Q: The target is an HNH endonuclease from Candidatus Saccharibacteria, possibly just one domain of it.

Target sequence: MMNFKHEDLPYRTLTATDKKCMIPGILECTPDGRLTFDQVVELHESAATAERSWRINEHKSNHHFDECCKEHNKYPNCNYQKAGYHEDKAEWYAYMAELRHKQHDAFMELLRN

Starting minibinder: MAFSDEEIEKLLAEAEELLSKLSETDDPKKKEAAKTLFEVLQEYLKEAKEKGVELDEVKKDIRQVIRVFKILLEN

Predicted structure:
Amino acid sequence: MMNFKHEDLPYRTLTATDKKCMIPGILECTPDGRLTFDQVVELHESAATAERSWRINEHKSNHHFDECCKEHNKYPNCNYQKAGYHEDKAEWYAYMAELRHKQHDAFMELLRN
Amino acid sequence: MAFSDEEIEKLLAEAEELLSKLSETDDPKKKEAAKTLFEVLQEYLKEAKEKGVELDEVKKDIRQVIRVFKILLEN
Repeated sequence: MMNFKHEDLPYRTLTATDKKCMIPGILECTPDGRLTFDQVVELHESAATAERSWRINEHKSNHHFDECCKEHNKYPNCNYQKAGYHEDKAEWYAYMAELRHKQHDAFMELLRN
Repeated sequence: MAFSDEEIEKLLAEAEELLSKLSETDDPKKKEAAKTLFEVLQEYLKEAKEKGVELDEVKKDIRQVIRVFKILLEN
């Protein structure tokens, strides 16, 4: 779960002990010393938020896709307007997921370099 | 993008001003990231307006882009 509470992370001046407790993956994502620690945290939080939105939109898209398929499986008693509604929603959520995926990748690229 | 909300218009104007400043930088990665983030924001706002997304969610997305643009300008 990407919902770690911020108060559970060290956001103060780092001591040697604090550095031993830091998550190694965060250090690997830090750009070559151009960002402060607070700026790295902000970009990581932005990337995490984008990924959560990306995954939520994927889930909603998949749900509507399944509902569309369920409606078509009622042949010959299908409600094609209901199926079309679900198809449109599935496509919209898939596009929103694509946008959030691009957003996530942009934030991660800033962290790699 | 025209919303019927003054705060959204102010936030978008701020984001555009920051993008203009970032376009003048020497850092091609900052330029490309800023361009991508703003393009994604514009596409999101187009869809959000058409589909009736809540204004508070729209403002959150714009403020996030503004915060990141400020980070890029500080470095």

A: All structures and binding effects here are computed, not measured.

Q: Could changing the binder's Gln64 to Lys and Arg67 to Ala boost binding?

A: No, predicted binding stays level, so the starting design remains the template. These helix 3 changes give up Gln64's hydrogen bond to target Gln103, its contact with Phe107, and Arg67's salt bridge to target Glu42. The binder shifts and makes new contacts through helix 2, which may compensate.

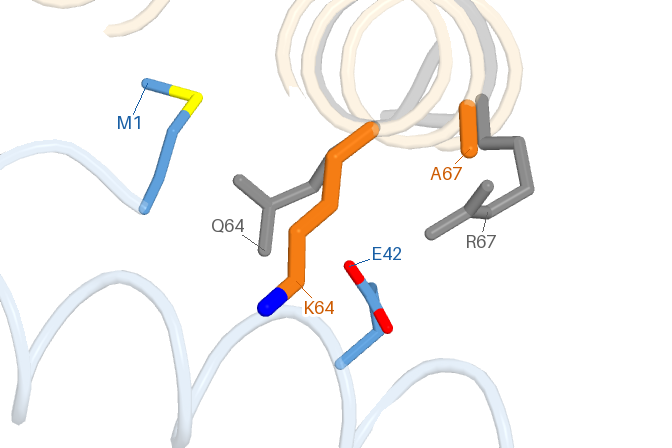
Gln64 to Lys and Arg67 to Ala near target Met1 and Glu42, with the old binder laid onto the new pose, old side chains gray, new ones orange and target residues blue. In every panel, a dashed line is a polar contact in that particular model; the text goes by what most predictions agree on, which may be fewer bonds.

Q: Does the Lys29 to Phe mutant bind more tightly or more loosely than the template?

A: Far more loosely, by prediction. In helix 2, Lys29 forms a salt bridge with target Glu109 and a hydrogen bond to Asn113. With Phe, the binder finds no reliable placement. A bulky aromatic ring probably suits this polar spot poorly.

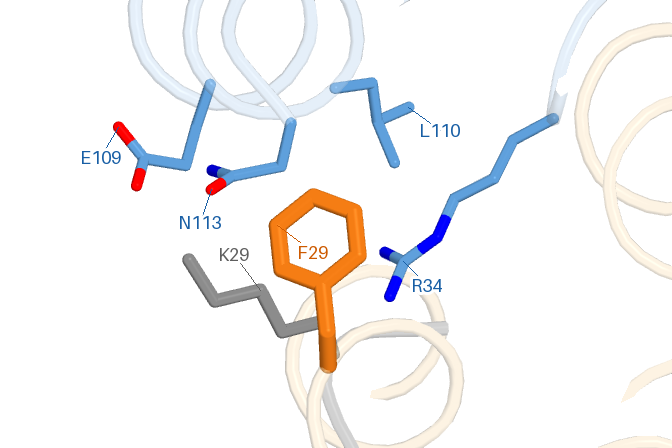
Lys29 to Phe, with target Arg34, Glu109, Leu110 and Asn113.

Q: If I change Glu47 to Lys, does binding go down?

A: No, predicted binding rises sharply, and this mutant becomes the template. Further along helix 2, Glu47 lies against target Tyr95 and Met96, whereas Lys lies against Trp92 and Tyr95. The binder's Glu43 also gains a salt bridge to target Lys102. A short acidic side chain may be a poor match for this aromatic patch.

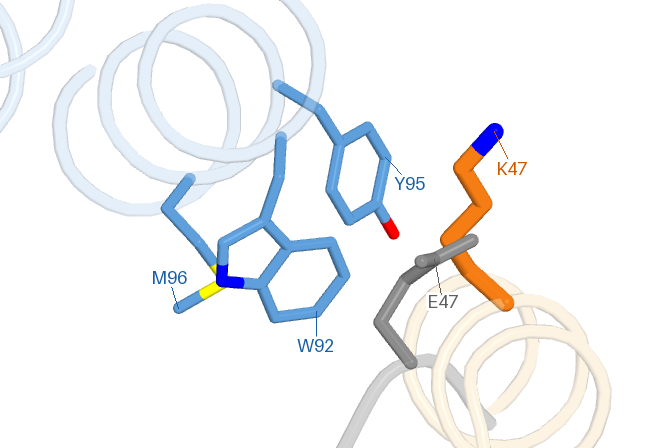
Glu47 to Lys, with target Trp92, Tyr95 and Met96.

Q: Does Glu43 to Ala reduce the binder's affinity?

A: No, predicted affinity stays as it is, and so does the template. Ala keeps this helix 2 position's backbone hydrogen bond to target Tyr95 but loses the salt bridge to Lys102, which therefore seems dispensable.

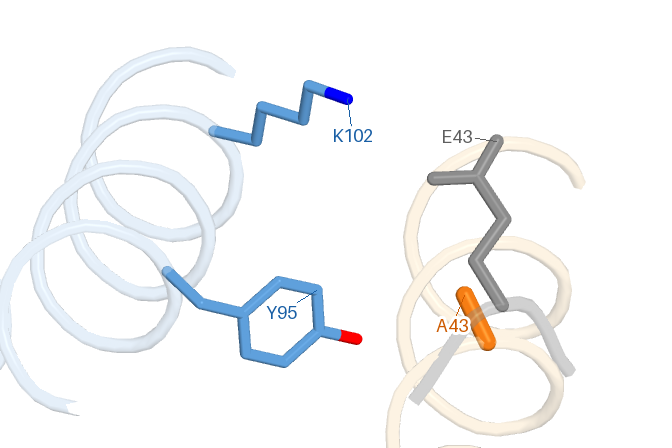
Glu43 to Ala, with target Tyr95 and Lys102.

Q: Do Gln64 to Gly and Ile71 to Leu weaken the interaction?

A: No, the modelled interaction tightens, and both changes enter the template. In helix 3, Gln64 only grazes the target by now, and Gly makes no lasting contact. Leu71 keeps Ile's contacts with target Gln39 and Glu42 and also reaches Leu43. That hydrophobic contact may help, but the two changes cannot be judged separately.

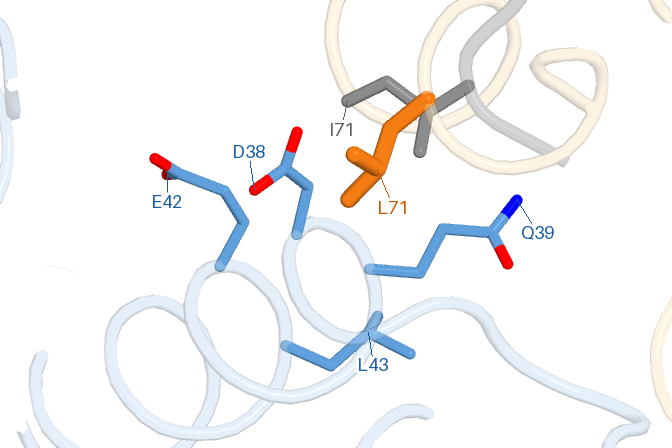
Ile71 to Leu, with target Asp38, Gln39, Glu42 and Leu43.

Q: Could Ala2 to Leu, Val40 to Leu, Lys51 to Ala and Asp61 to Glu boost binding?

A: Yes, they likely do, and all are carried forward. In helix 2, Leu40 adds target Gln103 to Val's contacts with Leu99 and Lys102, while Ala51 touches target Trp92 as Lys did. In helix 3, Glu61 keeps the salt bridge to target Arg100 and adds a hydrogen bond to Gln103. Position 2 stays off the interface. Longer reach at 40 and 61 is a plausible explanation, though neither is isolated.

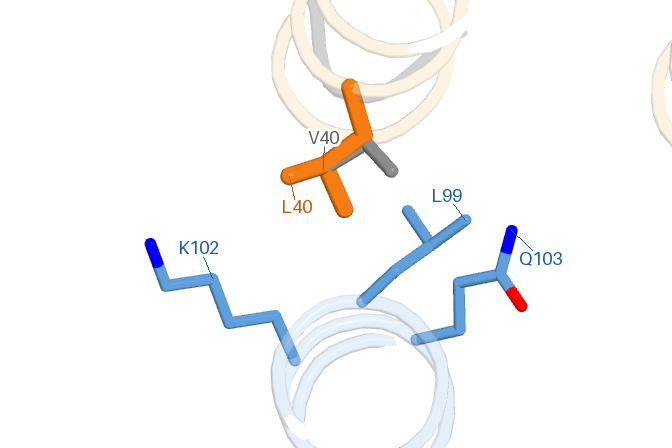
Val40 to Leu, with target Leu99, Lys102 and Gln103.

Q: Is binding tighter or looser with Ala33 to Met?

A: Neither; it is predicted to be about the same, so the template stands. Ala33, in helix 2, touches target Leu110, and Met extends to Ala106 and Phe107. However, the binder's Leu37 loses its hold on those two and Gln103, so one side chain seems merely to displace another.

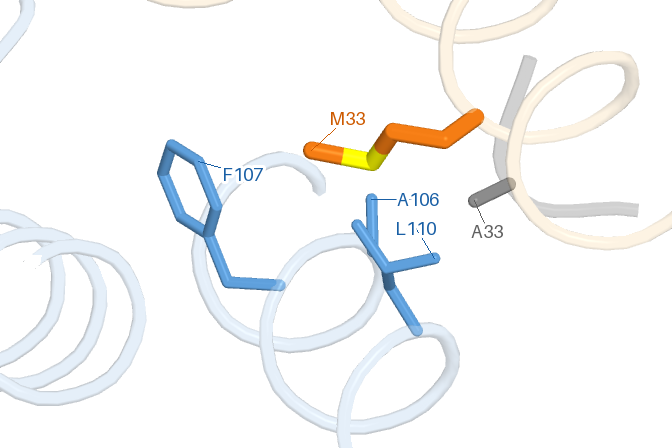
Ala33 to Met, with target Ala106, Phe107 and Leu110.

Q: If I introduce Glu43 to Asp, does binding drop?

A: No, it is expected to hold steady, and Glu stays. Glu43 now rests against target Tyr95, and the shorter Asp hydrogen-bonds to it instead, apparently an even trade.

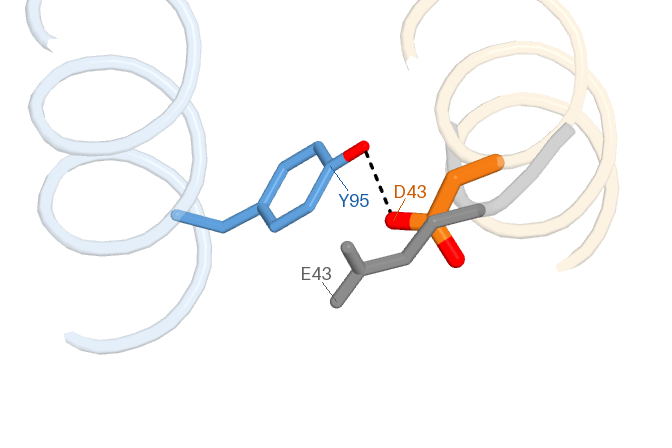
Glu43 to Asp, with target Tyr95.

Q: Do Lys30 to Met, Leu37 to Met, Val53 to Asn and Glu74 to Thr reduce affinity?

A: Yes, predicted affinity falls steeply. The binder shifts, Met37 loses Leu's contact with target Gln103, and Asn53, in the loop after helix 2, loses Val's contact with target Trp92. The binder's Tyr44 also leaves that ring. Position 30 remains marginal, and 74 keeps its backbone hydrogen bond to target Gln39. Lost packing around Trp92 is one possible cause.

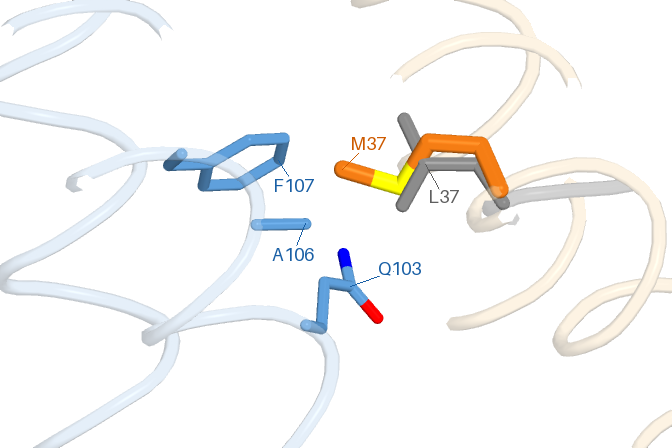
Leu37 to Met, with target Gln103, Ala106 and Phe107.

Q: Do Glu43 to Ser and Ala48 to Trp weaken the interaction?

A: Yes, it weakens in the prediction. Ser43 touches target Leu99 instead of Tyr95. In helix 2, Trp48 presses against target Trp92, which Ala only brushes, but the binder's Tyr44 loses its contacts with Trp92 and Tyr95. Since position 43 tolerates Ala and Asp, crowding by the new ring is the likelier cause.

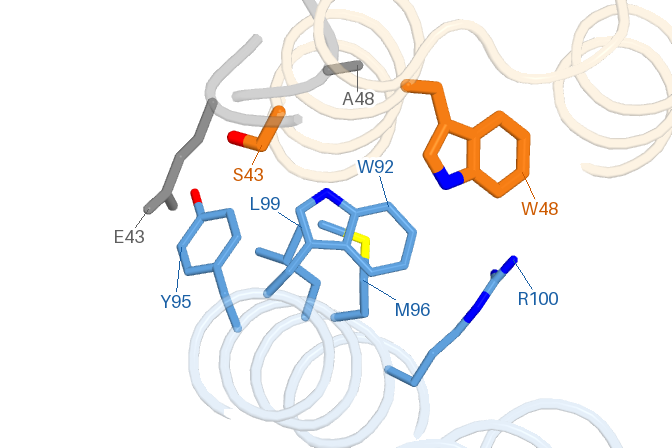
Ala48 to Trp and Glu43 to Ser, with target Trp92, Tyr95, Met96, Leu99 and Arg100.

Q: Could Leu40 to Tyr, Lys47 to Met, Ala51 to Pro and Glu74 to Trp boost binding?

A: No, they likely reduce it greatly, and no dependable complex emerges. Tyr may overfill Leu40's place against target Leu99, Lys102 and Gln103, and Pro may distort helix 2 beside target Trp92. The individual effects cannot be separated.

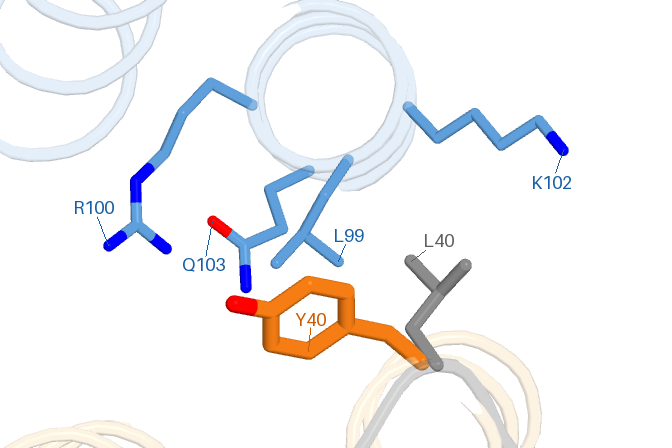
Leu40 to Tyr, with the mutant laid onto the earlier pose beside target Leu99, Arg100, Lys102 and Gln103.

Q: Is the mutant with Lys10 to Glu, Lys47 to His, Val68 to Ile and Glu74 to Gln a tighter or looser binder?

A: Neither; it is modelled to bind about as well, and is not kept. His47 still meets target Tyr95, and Ile68, in helix 3, meets target Phe107 as Val does. Gln74 loses the backbone hydrogen bond to target Gln39, and position 10, in helix 1, is off the interface.

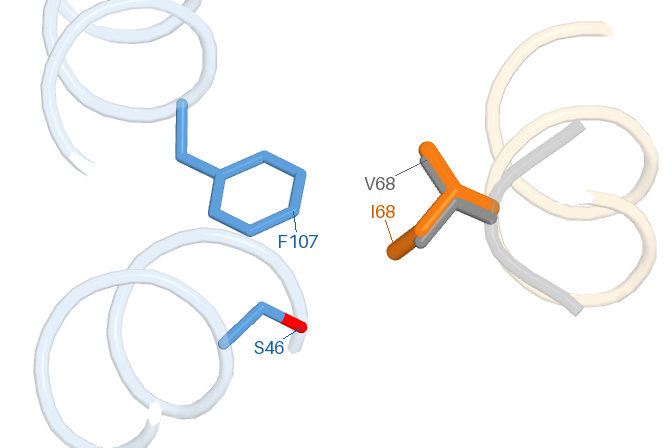
Val68 to Ile, with target Ser46 and Phe107.

Q: If I change Tyr44 to Trp and Glu61 to Arg, does binding go down?

A: Yes, predicted binding drops sharply. In the template, Tyr44 nestles against target Trp92, Met96 and Leu99, and Glu61 pairs with target Arg100. The mutant docks differently, with both new residues on target Phe37 and Arg61 paired with target Asp38. Extra bulk at 44, repulsion from Arg100, or both could disfavor the original arrangement.

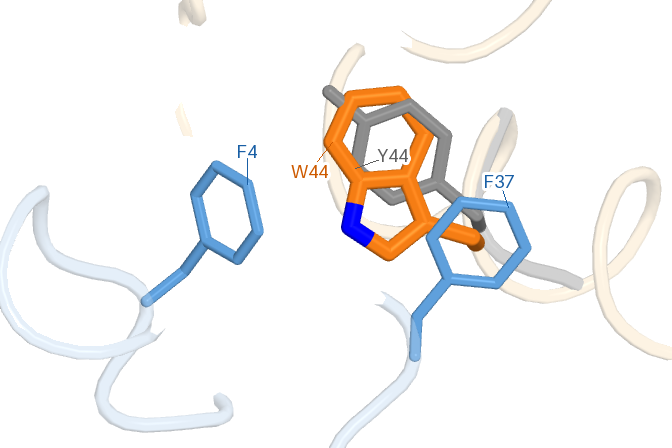
Tyr44 to Trp near target Phe4 and Phe37, with the old binder laid onto the new pose.

Q: Do Leu71 to Trp and Glu74 to Ile reduce affinity?

A: Yes, they are expected to reduce it. Trp71 still covers target Gln39, Glu42 and Leu43, and hydrogen-bonds to Glu42. But its backbone hydrogen bond to Gln39 goes, as does that of position 74 in the terminal loop, and the binder's Leu37 loses target Phe107. The large ring may disturb the fit, though Ile74 could contribute.

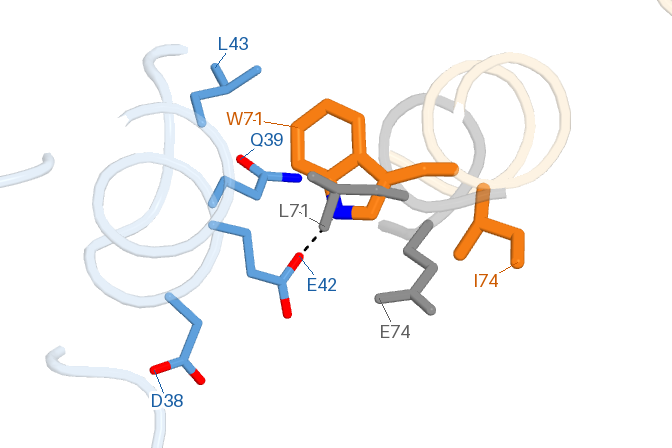
Leu71 to Trp and Glu74 to Ile, with target Asp38, Gln39, Glu42 and Leu43.

Q: Do Leu12 to Val, Glu43 to Asp, Lys59 to Arg and Glu74 to Gln weaken the interaction?

A: No, the computed interaction is essentially unaffected, and the template stays. Positions 12 and 59 have no lasting target contact. Asp43 adds a hydrogen bond to target Tyr95, and Gln74 keeps the backbone bond to target Gln39, so the interface changes little.

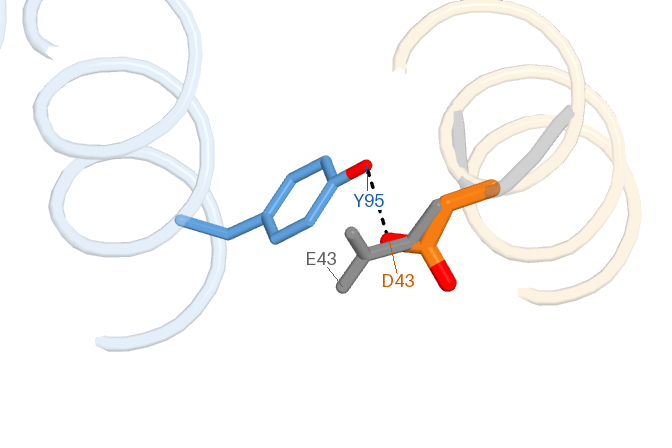
Glu43 to Asp, with target Tyr95.

Q: Could Lys47 to Arg boost binding?

A: No, binding likely stays level, and Lys remains. Arg, also long and positive, lies against target Tyr95 as Lys does.

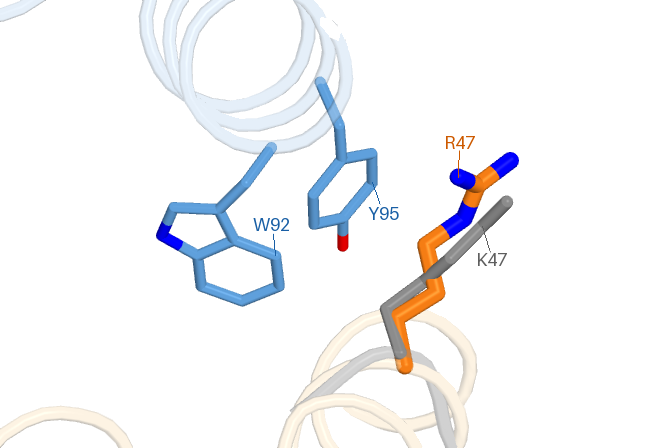
Lys47 to Arg, with target Trp92 and Tyr95.

Q: Does Lys47 to Met alone make binding tighter or looser?

A: Neither, according to the prediction, so the template is unchanged. Uncharged Met keeps the contact with target Tyr95. This suggests that the earlier gain at 47 owes more to removing Glu than to adding positive charge.

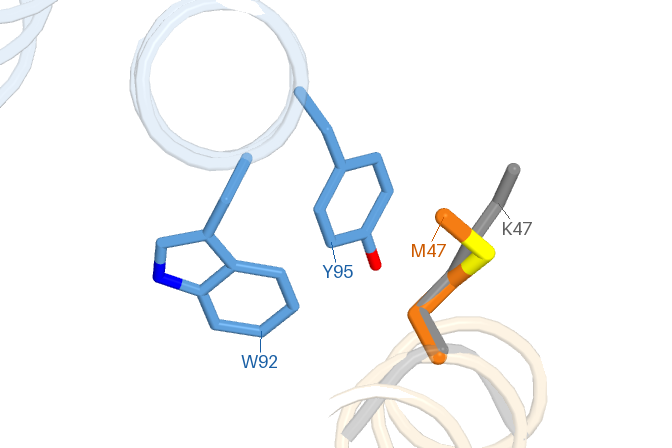
Lys47 to Met, with target Trp92 and Tyr95.

Q: If I introduce Lys29 to Ser and Lys30 to Asn, does binding go down?

A: No, predicted binding holds steady, and neither change is kept. Ser29 gives up the salt bridge to target Glu109 but hydrogen-bonds to the target's backbone at Asn113, and no longer puts a positive charge beside Arg34. Target Arg34 gains a hydrogen bond from the binder's Asn30 and a salt bridge with its Asp27. These exchanges may balance out.

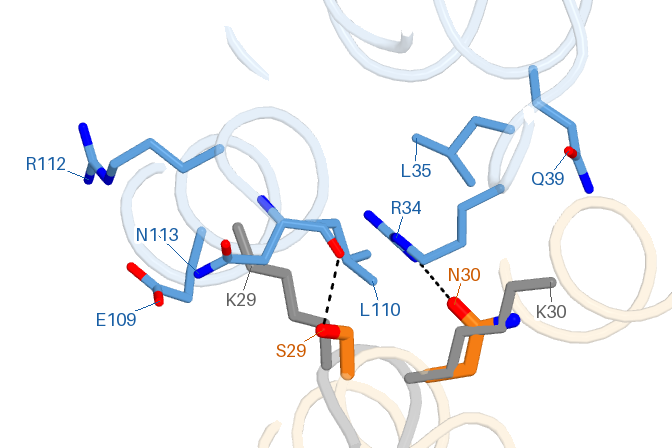
Lys29 to Ser and Lys30 to Asn, with target Arg34, Leu35, Gln39, Glu109, Leu110, Arg112 and Asn113.

Q: Which design is best overall?

A: The current template, which has a confidently modelled interface and far stronger predicted binding than the start. It carries Ala2 to Leu, Val40 to Leu, Glu47 to Lys, Lys51 to Ala, Asp61 to Glu, Gln64 to Gly and Ile71 to Leu.

Final sequence: MLFSDEEIEKLLAEAEELLSKLSETDDPKKKEAAKTLFELLQEYLKKAKEAGVELDEVKKEIRGVIRVFKLLLEN

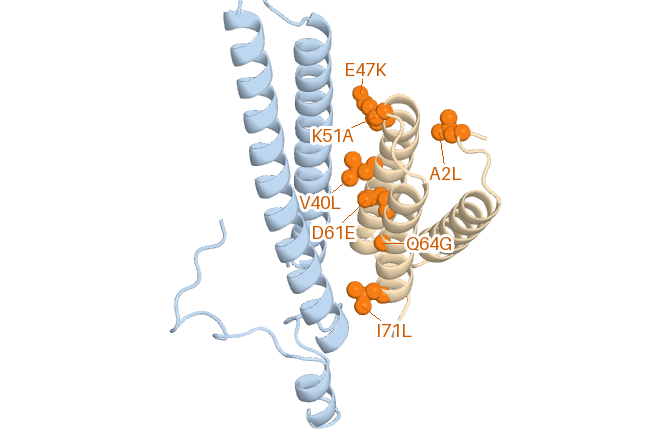
The final complex, with the target pale blue, the binder pale orange and side chains that differ from the start as orange spheres.

Q: What does this target want from a binder?

A: The predictions favor moderately sized hydrophobic side chains along helices 2 and 3. The binder's Ala33, Leu37, Leu40, Val68 and Leu72 cover the target's stretch from Leu99 to Leu110, and its Leu71 reaches target Leu43. Around target Trp92 and Tyr95, they favor Tyr44, compact residues at 48, 51 and 53, and Lys, Arg or Met rather than Glu at 47.

Among polar contacts, they favor an acid at 61 facing target Arg100 and a polar residue at 29, while 43 tolerates Glu, Asp or Ala. They disfavor Phe29 and combinations that bring larger aromatics to 40, 44, 48 or 71, Pro to 51, Asn to 53 or Arg to 61, although those combined changes are never judged singly.